User: What surface does this antibody Fv cover on its target, the phosphoribosylaminoimidazole carboxylase ATPase subunit from Epsilonproteobacteria?

Target: MKNSNLFEIEQLPQIDSEIFETLIKHKNVTVKKIISNTLKTPQTFVQEEDEFVVLLKGCAKIEINGEIKKLKAGDWLFIPANTTHTLIKTKKTAVWLAVYIY

Starting design: VH: QVQLPESGPRLVKPSETLSLTCSVSGESISSRHLAWTWIRQHPGKGLEWIGNIFADGSTDYSPSLKTRLTISIDTSKNQFYLRLNSATAADTAVYYCARAIIIRSGGDKVARVIDVWGQGTTVTVSS VL: DIVMTQSPLSLPVTPGEPASISCRSSQSLQNKNRFNILDWYLQKPGQSPQLLIYLGKFRASGVPDRFSGSGSGTYFTLKISRVEAEDVGVYYCMQGVQATPTFGQGTKVEIK

A model of the two together, with the target as the first chain:
Amino acid sequence: MKNSNLFEIEQLPQIDSEIFETLIKHKNVTVKKIISNTLKTPQTFVQEEDEFVVLLKGCAKIEINGEIKKLKAGDWLFIPANTTHTLIKTKKTAVWLAVYIY
Amino acid sequence: QVQLPESGPRLVKPSETLSLTCSVSGESISSRHLAWTWIRQHPGKGLEWIGNIFADGSTDYSPSLKTRLTISIDTSKNQFYLRLNSATAADTAVYYCARAIIIRSGGDKVARVIDVWGQGTTVTVSS
Amino acid sequence: DIVMTQSPLSLPVTPGEPASISCRSSQSLQNKNRFNILDWYLQKPGQSPQLLIYLGKFRASGVPDRFSGSGSGTYFTLKISRVEAEDVGVYYCMQGVQATPTFGQGTKVEIK
């Protein structure tokens, strides 16, 4: 019945911050939409779950295992469980889809 | 590279205010995702966490020092400060400023992790 | 405040041997996300402390893989698989699960 558009932004987070919205939580899978607003200060993350994440809008720079990766819209990453990673910055508004599998 | 030199008077008289400055270089102090921290180490002893301040001015203070303690921040100078009133000989220590990063899991804050330390400055409280 | 108790307080070592330091907390250090908020620091002689291990098990950048952390809840261990001369100094654990972090009293590692 209801269709949602990942590119629709109802509330933009403050500059240098993010909003996480859970879209689906089913069995061992959680799907979240993430909106990053012009992140300028590195933020470090870790999850117990495996993570598939795709950048849908914007540009981003991420460091994983000592390697810097530059992402543009359409690029994706798989981040294994218990792997620390640092989102160094995003340009303007970035929209992500993240799938967590445990 | 982030550097955190401490500066201030090395000798403080009892009952006076101990005041230190941490000058941050290599990074903006205005990030909402960092905590700017003071730690001290008494002669021949271990480490004691004093407090921290965030860019928005909010603070966390050690309960044992809270009544005498003020930590402040000046984002325009890229500096943060320690004031400890009514100094006594028990406040003699090496004082470190430090950066703590925030580790997150999804939208949840998991931890503050002190990952960069200053070189330390010795402050002696004596008549 | 959470009390952090380290053992041993003094650890004489021979280079090439393994070493193990324990840290006990008066309360669980596990947060709601099931991470243990326990960090390990090394203060080498004449230097500032440096981060070795965070969240009980993750090595900080540039820390050799001979260092490892393990444990959960109230009991944690830092292990050095083969001690090197540069590993001497005082090791501290620190809990960060509460708003006010507290350190252990330190473990002095020195050459026999």

Model: It covers a strand and its flanking loops, from Thr41 to Glu48, plus patches around Asp16 and Thr84. Heavy CDR-H3 pairs with the strand's backbone, CDR-H1 sits by Thr41, and the light chain reaches Glu48 and Thr84. All structures and outcomes here are computed, not measured. Numbering is sequential along each chain; binder residues are marked heavy or light, and the rest are the target's.

User: With this as the template, what does light Phe58Trp do?

Model: It comes out far behind in the prediction. Light Phe58, in CDR-L2, rests against Val46, Asn82 and Thr84. Tryptophan may be too bulky there, but the variant cannot be placed reliably, so the cause is uncertain.

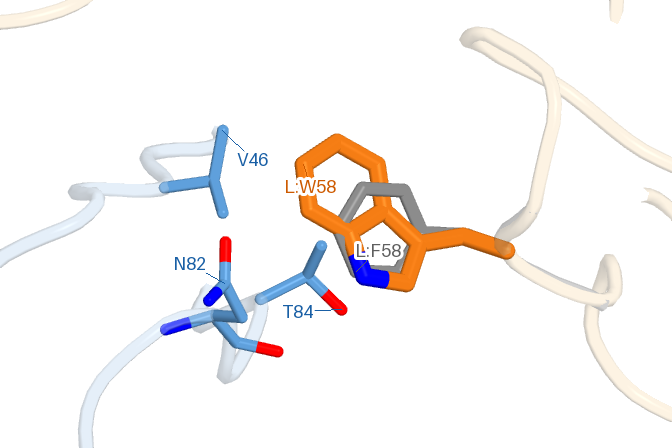
Light Phe58Trp overlaid on the template's pose by Val46, Asn82 and Thr84, with the old side chain gray, the new orange and target residues blue. Only one of the repeated predictions is pictured each time, with dashes for its possible hydrogen bonds; some don't hold up in repeat predictions, and the text doesn't count them.

User: And light Tyr54Glu?

Model: The modelled interface deteriorates sharply. This framework tyrosine touches and hydrogen-bonds to Thr84. With glutamate no dependable pose emerges; perhaps a negative charge is unwelcome here.

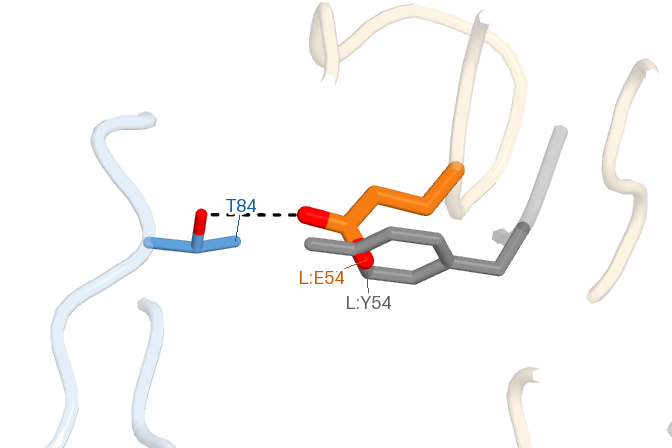
Light Tyr54Glu beside Thr84.

User: What about light Arg34Lys?

Model: It is predicted to be neutral. The CDR-L1 arginine forms a salt bridge with Glu48, which lysine only grazes, and light Phe35 also loses its Glu48 contact. That bridge seems dispensable. The template stays.

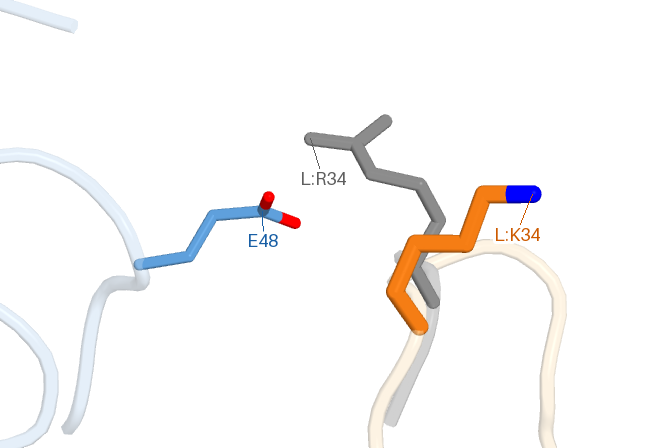
Light Arg34Lys beside Glu48.

User: How does heavy Gly107Arg with light Arg34Leu/Phe58Leu fare?

Model: This variant is a poorer predicted binder. Heavy Arg107 reaches Phe20 from CDR-H3, and heavy Ile101 and Ile103 gain packing on the strand. However, light Leu34 scarcely meets Glu48, light Leu58 leaves Val46 and only brushes Asn82 and Thr84, and CDR-H1 loses hydrogen bonds to Thr41 and Gln14. No single edit can be blamed.

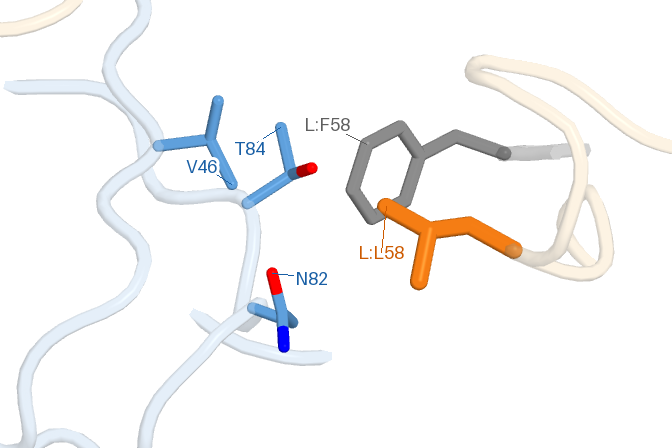
Light Phe58Leu near Val46, Asn82 and Thr84.

User: And heavy His33Thr/Arg104His with light Phe35Ile?

Model: The modelled interaction gets much weaker. In the template, heavy His33 bonds to the Asp16 backbone, heavy Arg104 bonds to Gln43 and pairs with the strand, and light Phe35 covers Val46 through Glu48. The variant has no trustworthy pose, so which disruption matters is unclear.

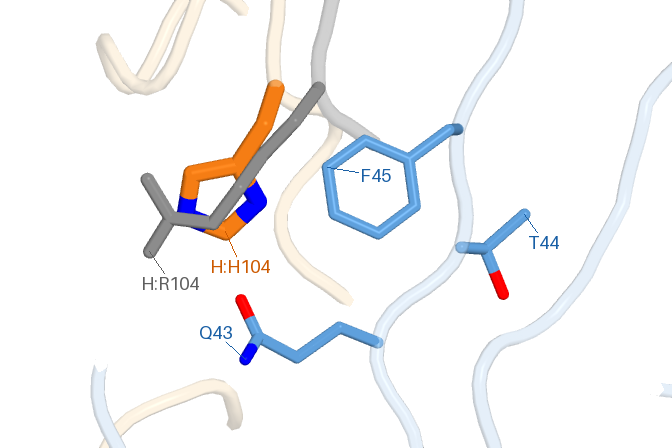
Heavy Arg104His overlaid on the template's pose by Gln43, Thr44 and Phe45.

User: What does light Tyr54Leu do?

Model: It comes out ahead in the prediction and becomes the template. Leucine gives up the Thr84 hydrogen bond but lies against both Thr84 and Val46. The pose shifts: heavy Ile101, Ile103 and Arg104 gain packing on Thr44, Val46 and Gln43 respectively, while heavy Ser31 releases Thr41 and heavy Arg32 loses its Gln14 bond. Given the glutamate result, a compact nonpolar side chain appears to suit this spot.

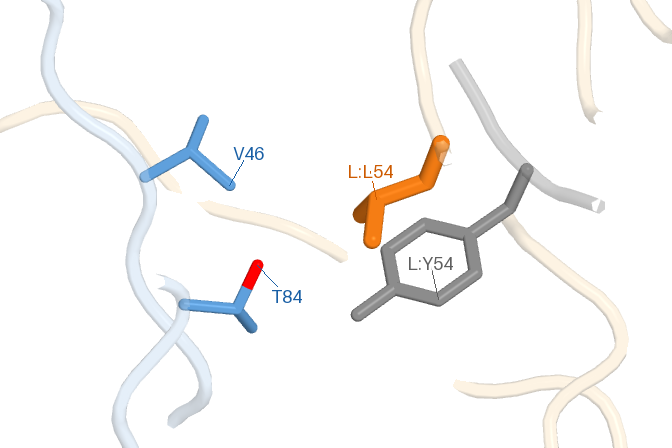
Light Tyr54Leu beside Val46 and Thr84.

User: What about light Phe58Val?

Model: It is predicted to be deleterious. In the shifted pose, the phenylalanine spans Val46, Gln47, Glu48 and Asn82; valine keeps only Val46 and Asn82, probably being too short. Light Arg59 also loses backbone bonds to Asn82 and Thr84, and a new salt bridge from heavy Arg32 to Asp16 does not compensate.

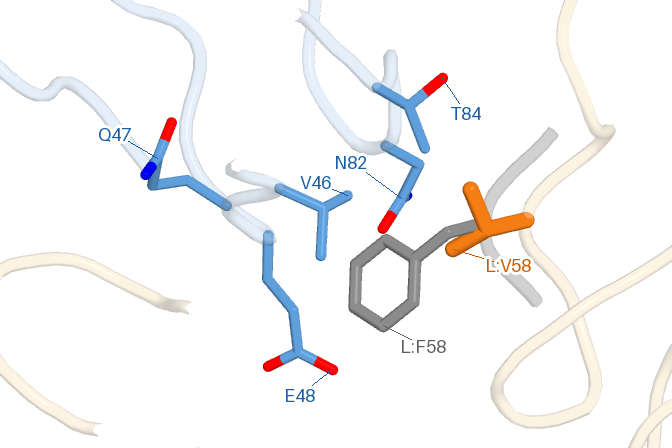
Light Phe58Val among Val46, Gln47, Glu48, Asn82 and Thr84.

User: And heavy Ser105Asn?

Model: The modelled interface improves, and the edit is carried forward. In the template, this CDR-H3 serine hardly reaches Val46. Asparagine hydrogen-bonds to that residue's backbone, presumably because its longer amide side chain spans the gap.

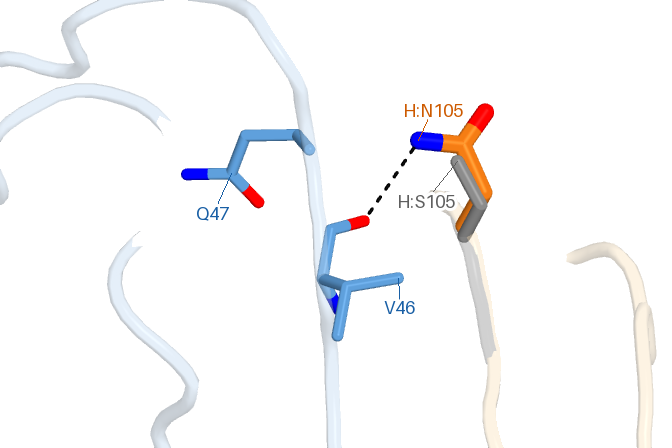
Heavy Ser105Asn beside Val46 and Gln47.

User: How does heavy Leu34Arg/Arg104Tyr/Gly106Leu fare?

Model: It is a better predicted binder and the new template. Heavy Arg34 bonds to the Pro42 backbone, where leucine has no lasting contact. Heavy Tyr104 packs against Gln43 instead of hydrogen-bonding to it, keeping the Phe45 contact and backbone pairing with Thr44 and Val46. Heavy Leu106, replacing a glycine that only skims the target, lies against Lys32, Gln47, Glu49 and Tyr100, its backbone bonding to Lys32.

Elsewhere, heavy Ser31 regains Thr41 and heavy Arg32 bonds to the Ile15 backbone, while light Arg59 loses backbone pairing. Wider coverage plausibly helps, but the credit belongs to the set.

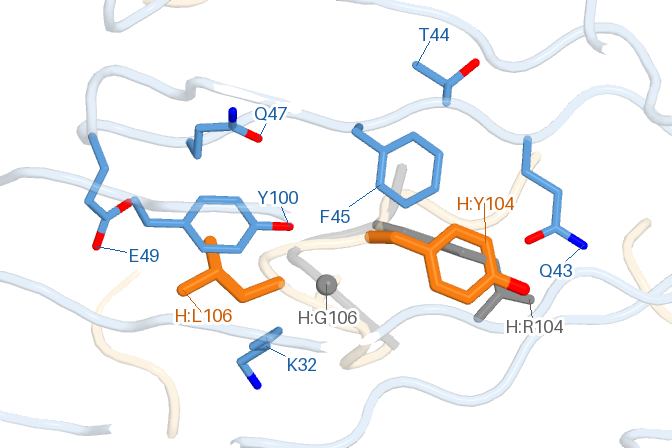
Heavy Arg104Tyr/Gly106Leu with Lys32, Gln43, Phe45, Glu49 and Tyr100.

User: What about heavy Arg32Lys/Leu106Arg/Gly107Leu?

Model: The modelled interaction gets weaker. Heavy Lys32 trades Gln14 and Ile15 for a bond to Ser17, and heavy Leu107 settles on Phe20. Heavy Arg106 forms a salt bridge with Glu49 but approaches the target's positive Lys32. That repulsion may contribute, as may the lost bond from heavy Asn105 to Val46.

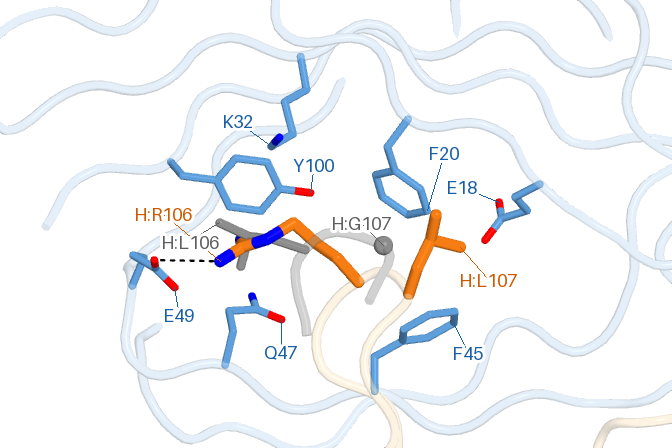
Heavy Leu106Arg/Gly107Leu near the target's Phe20, Lys32, Glu49 and Tyr100.

User: And heavy Arg32Met/Asn105Val/Gly107Tyr?

Model: This is a far poorer predicted binder. Heavy Tyr107 gains packing on Phe20, Ile34 and Phe45, but heavy Met32 has no stable contact, and heavy Val105 touches Val46 and Gln47 without asparagine's hydrogen bond. Heavy Leu106 also lets go of the target's Lys32. Added nonpolar contact apparently cannot replace these polar anchors, though the edits are not separated.

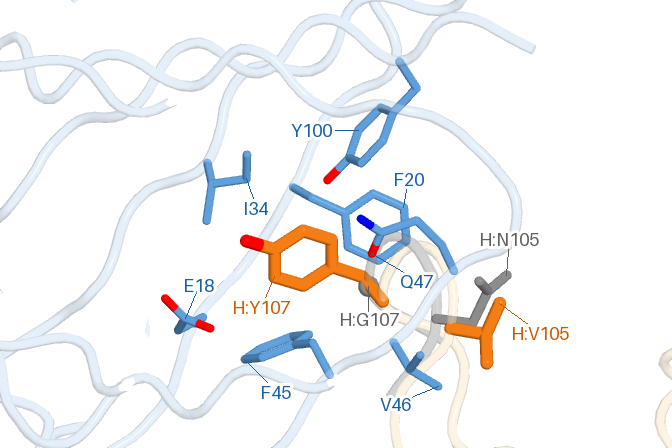
Heavy Asn105Val/Gly107Tyr with Phe20, Ile34, Phe45, Val46 and Gln47.

User: What does heavy Ser31Thr do?

Model: It comes out behind in the prediction. Threonine still touches Thr41 but loses serine's hydrogen bond. Heavy Arg32 and His33 lose their bonds to the Ile15 and Asp16 backbones, although the arginine gains a salt bridge with Asp16. The extra methyl group may nudge CDR-H1 out of place.

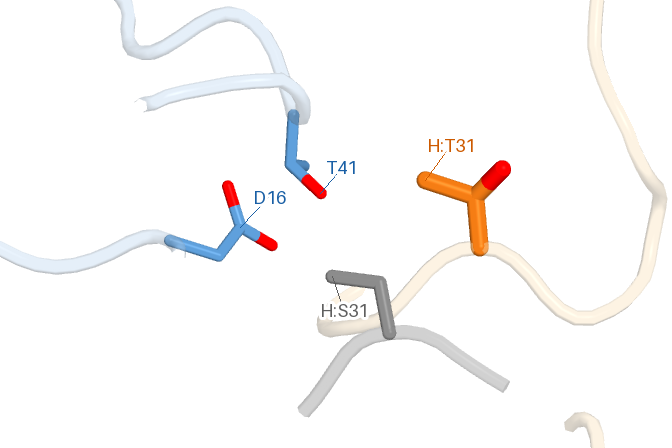
Heavy Ser31Thr near Asp16 and Thr41.

User: How about heavy Leu106Gln?

Model: The modelled interaction is essentially unchanged, so the template stays. Glutamine keeps the backbone bond to the target's Lys32 and the packing on Lys32 and Tyr100. It loses packing on Gln47 and Glu49 but hydrogen-bonds to Lys32 and Glu49, seemingly an even exchange.

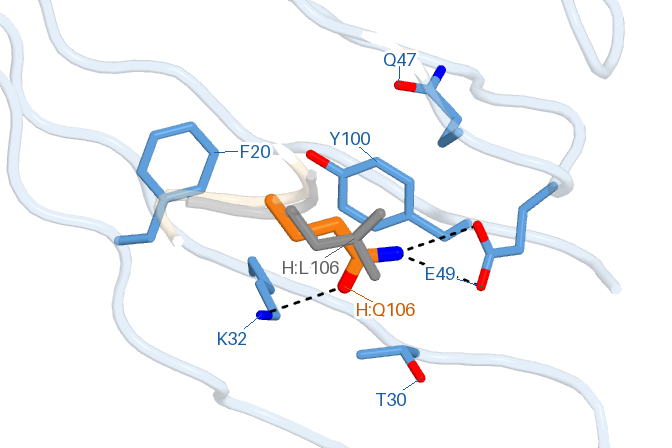
Heavy Leu106Gln among the target's Lys32, Gln47, Glu49 and Tyr100.

User: And heavy His33Asn/Ile102Gln with light Phe58Tyr?

Model: Together they are predicted to be neutral and are not kept. Light Tyr58 covers Val46, Gln47 and Asn82 as phenylalanine does, and heavy position 102 remains marginal to Thr44. Heavy Asn33 loses histidine's contacts, and neighboring bonds to Thr41 and Ile15 go, while heavy Arg32 gains one to Gln14. The contacts do not explain why those losses cost so little.

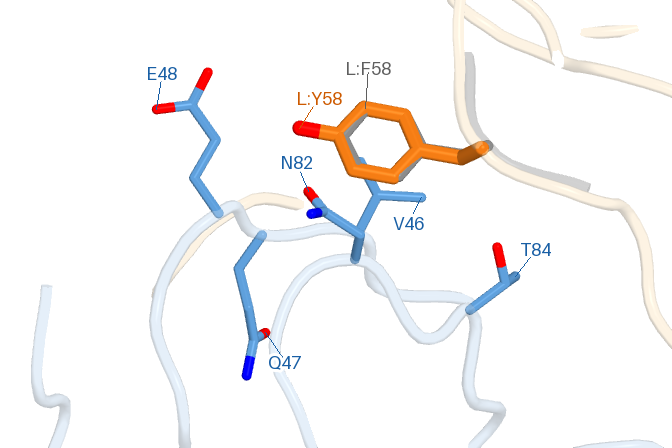
Light Phe58Tyr near Val46, Gln47 and Asn82.

User: Which design is best overall?

Model: The one with light Tyr54Leu and heavy Leu34Arg/Arg104Tyr/Ser105Asn/Gly106Leu. It comes out far ahead of the start in the prediction, with a confidently modelled interface.

Final design: VH: QVQLPESGPRLVKPSETLSLTCSVSGESISSRHRAWTWIRQHPGKGLEWIGNIFADGSTDYSPSLKTRLTISIDTSKNQFYLRLNSATAADTAVYYCARAIIIYNLGDKVARVIDVWGQGTTVTVSS VL: DIVMTQSPLSLPVTPGEPASISCRSSQSLQNKNRFNILDWYLQKPGQSPQLLILLGKFRASGVPDRFSGSGSGTYFTLKISRVEAEDVGVYYCMQGVQATPTFGQGTKVEIK

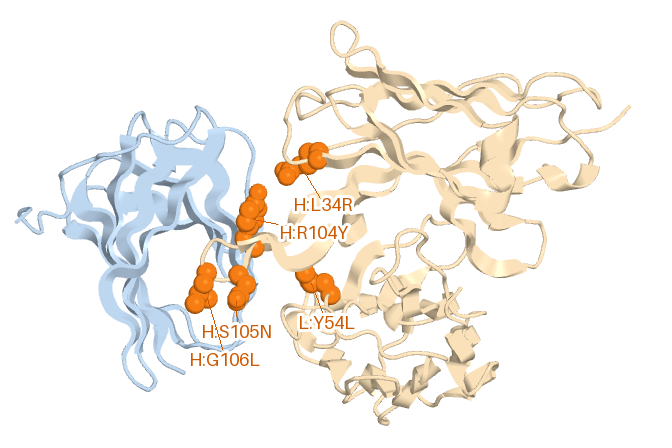
The final complex, with the target pale blue, the binder pale orange and side chains changed from the start as orange spheres.

User: What does this target want from a binder?

Model: The predictions favor a CDR-H3 that follows the target's strand: heavy Ile101 and Ile103 for packing, heavy Tyr104 for backbone pairing, and heavy Asn105 for a hydrogen bond to Val46. At heavy 106 they favor uncharged leucine or glutamine against Lys32 and Tyr100. In CDR-H1 they favor small heavy Ser31 by Thr41, with heavy Arg32, His33 and Arg34 bonding to target backbone, though the histidine may be replaceable.

Light 58 does best with phenylalanine, and tyrosine appears tolerated. Light 54 favors leucine, perhaps through the pose it promotes, since it has no steady contact in the final model.

The predictions argue against glutamate at light 54, tryptophan or valine at light 58, and threonine at heavy 31. More tentatively, since these appear only in combinations, they disfavor positive charge at heavy 106, nonpolar residues at heavy 32 and 105, and large side chains replacing heavy Gly107.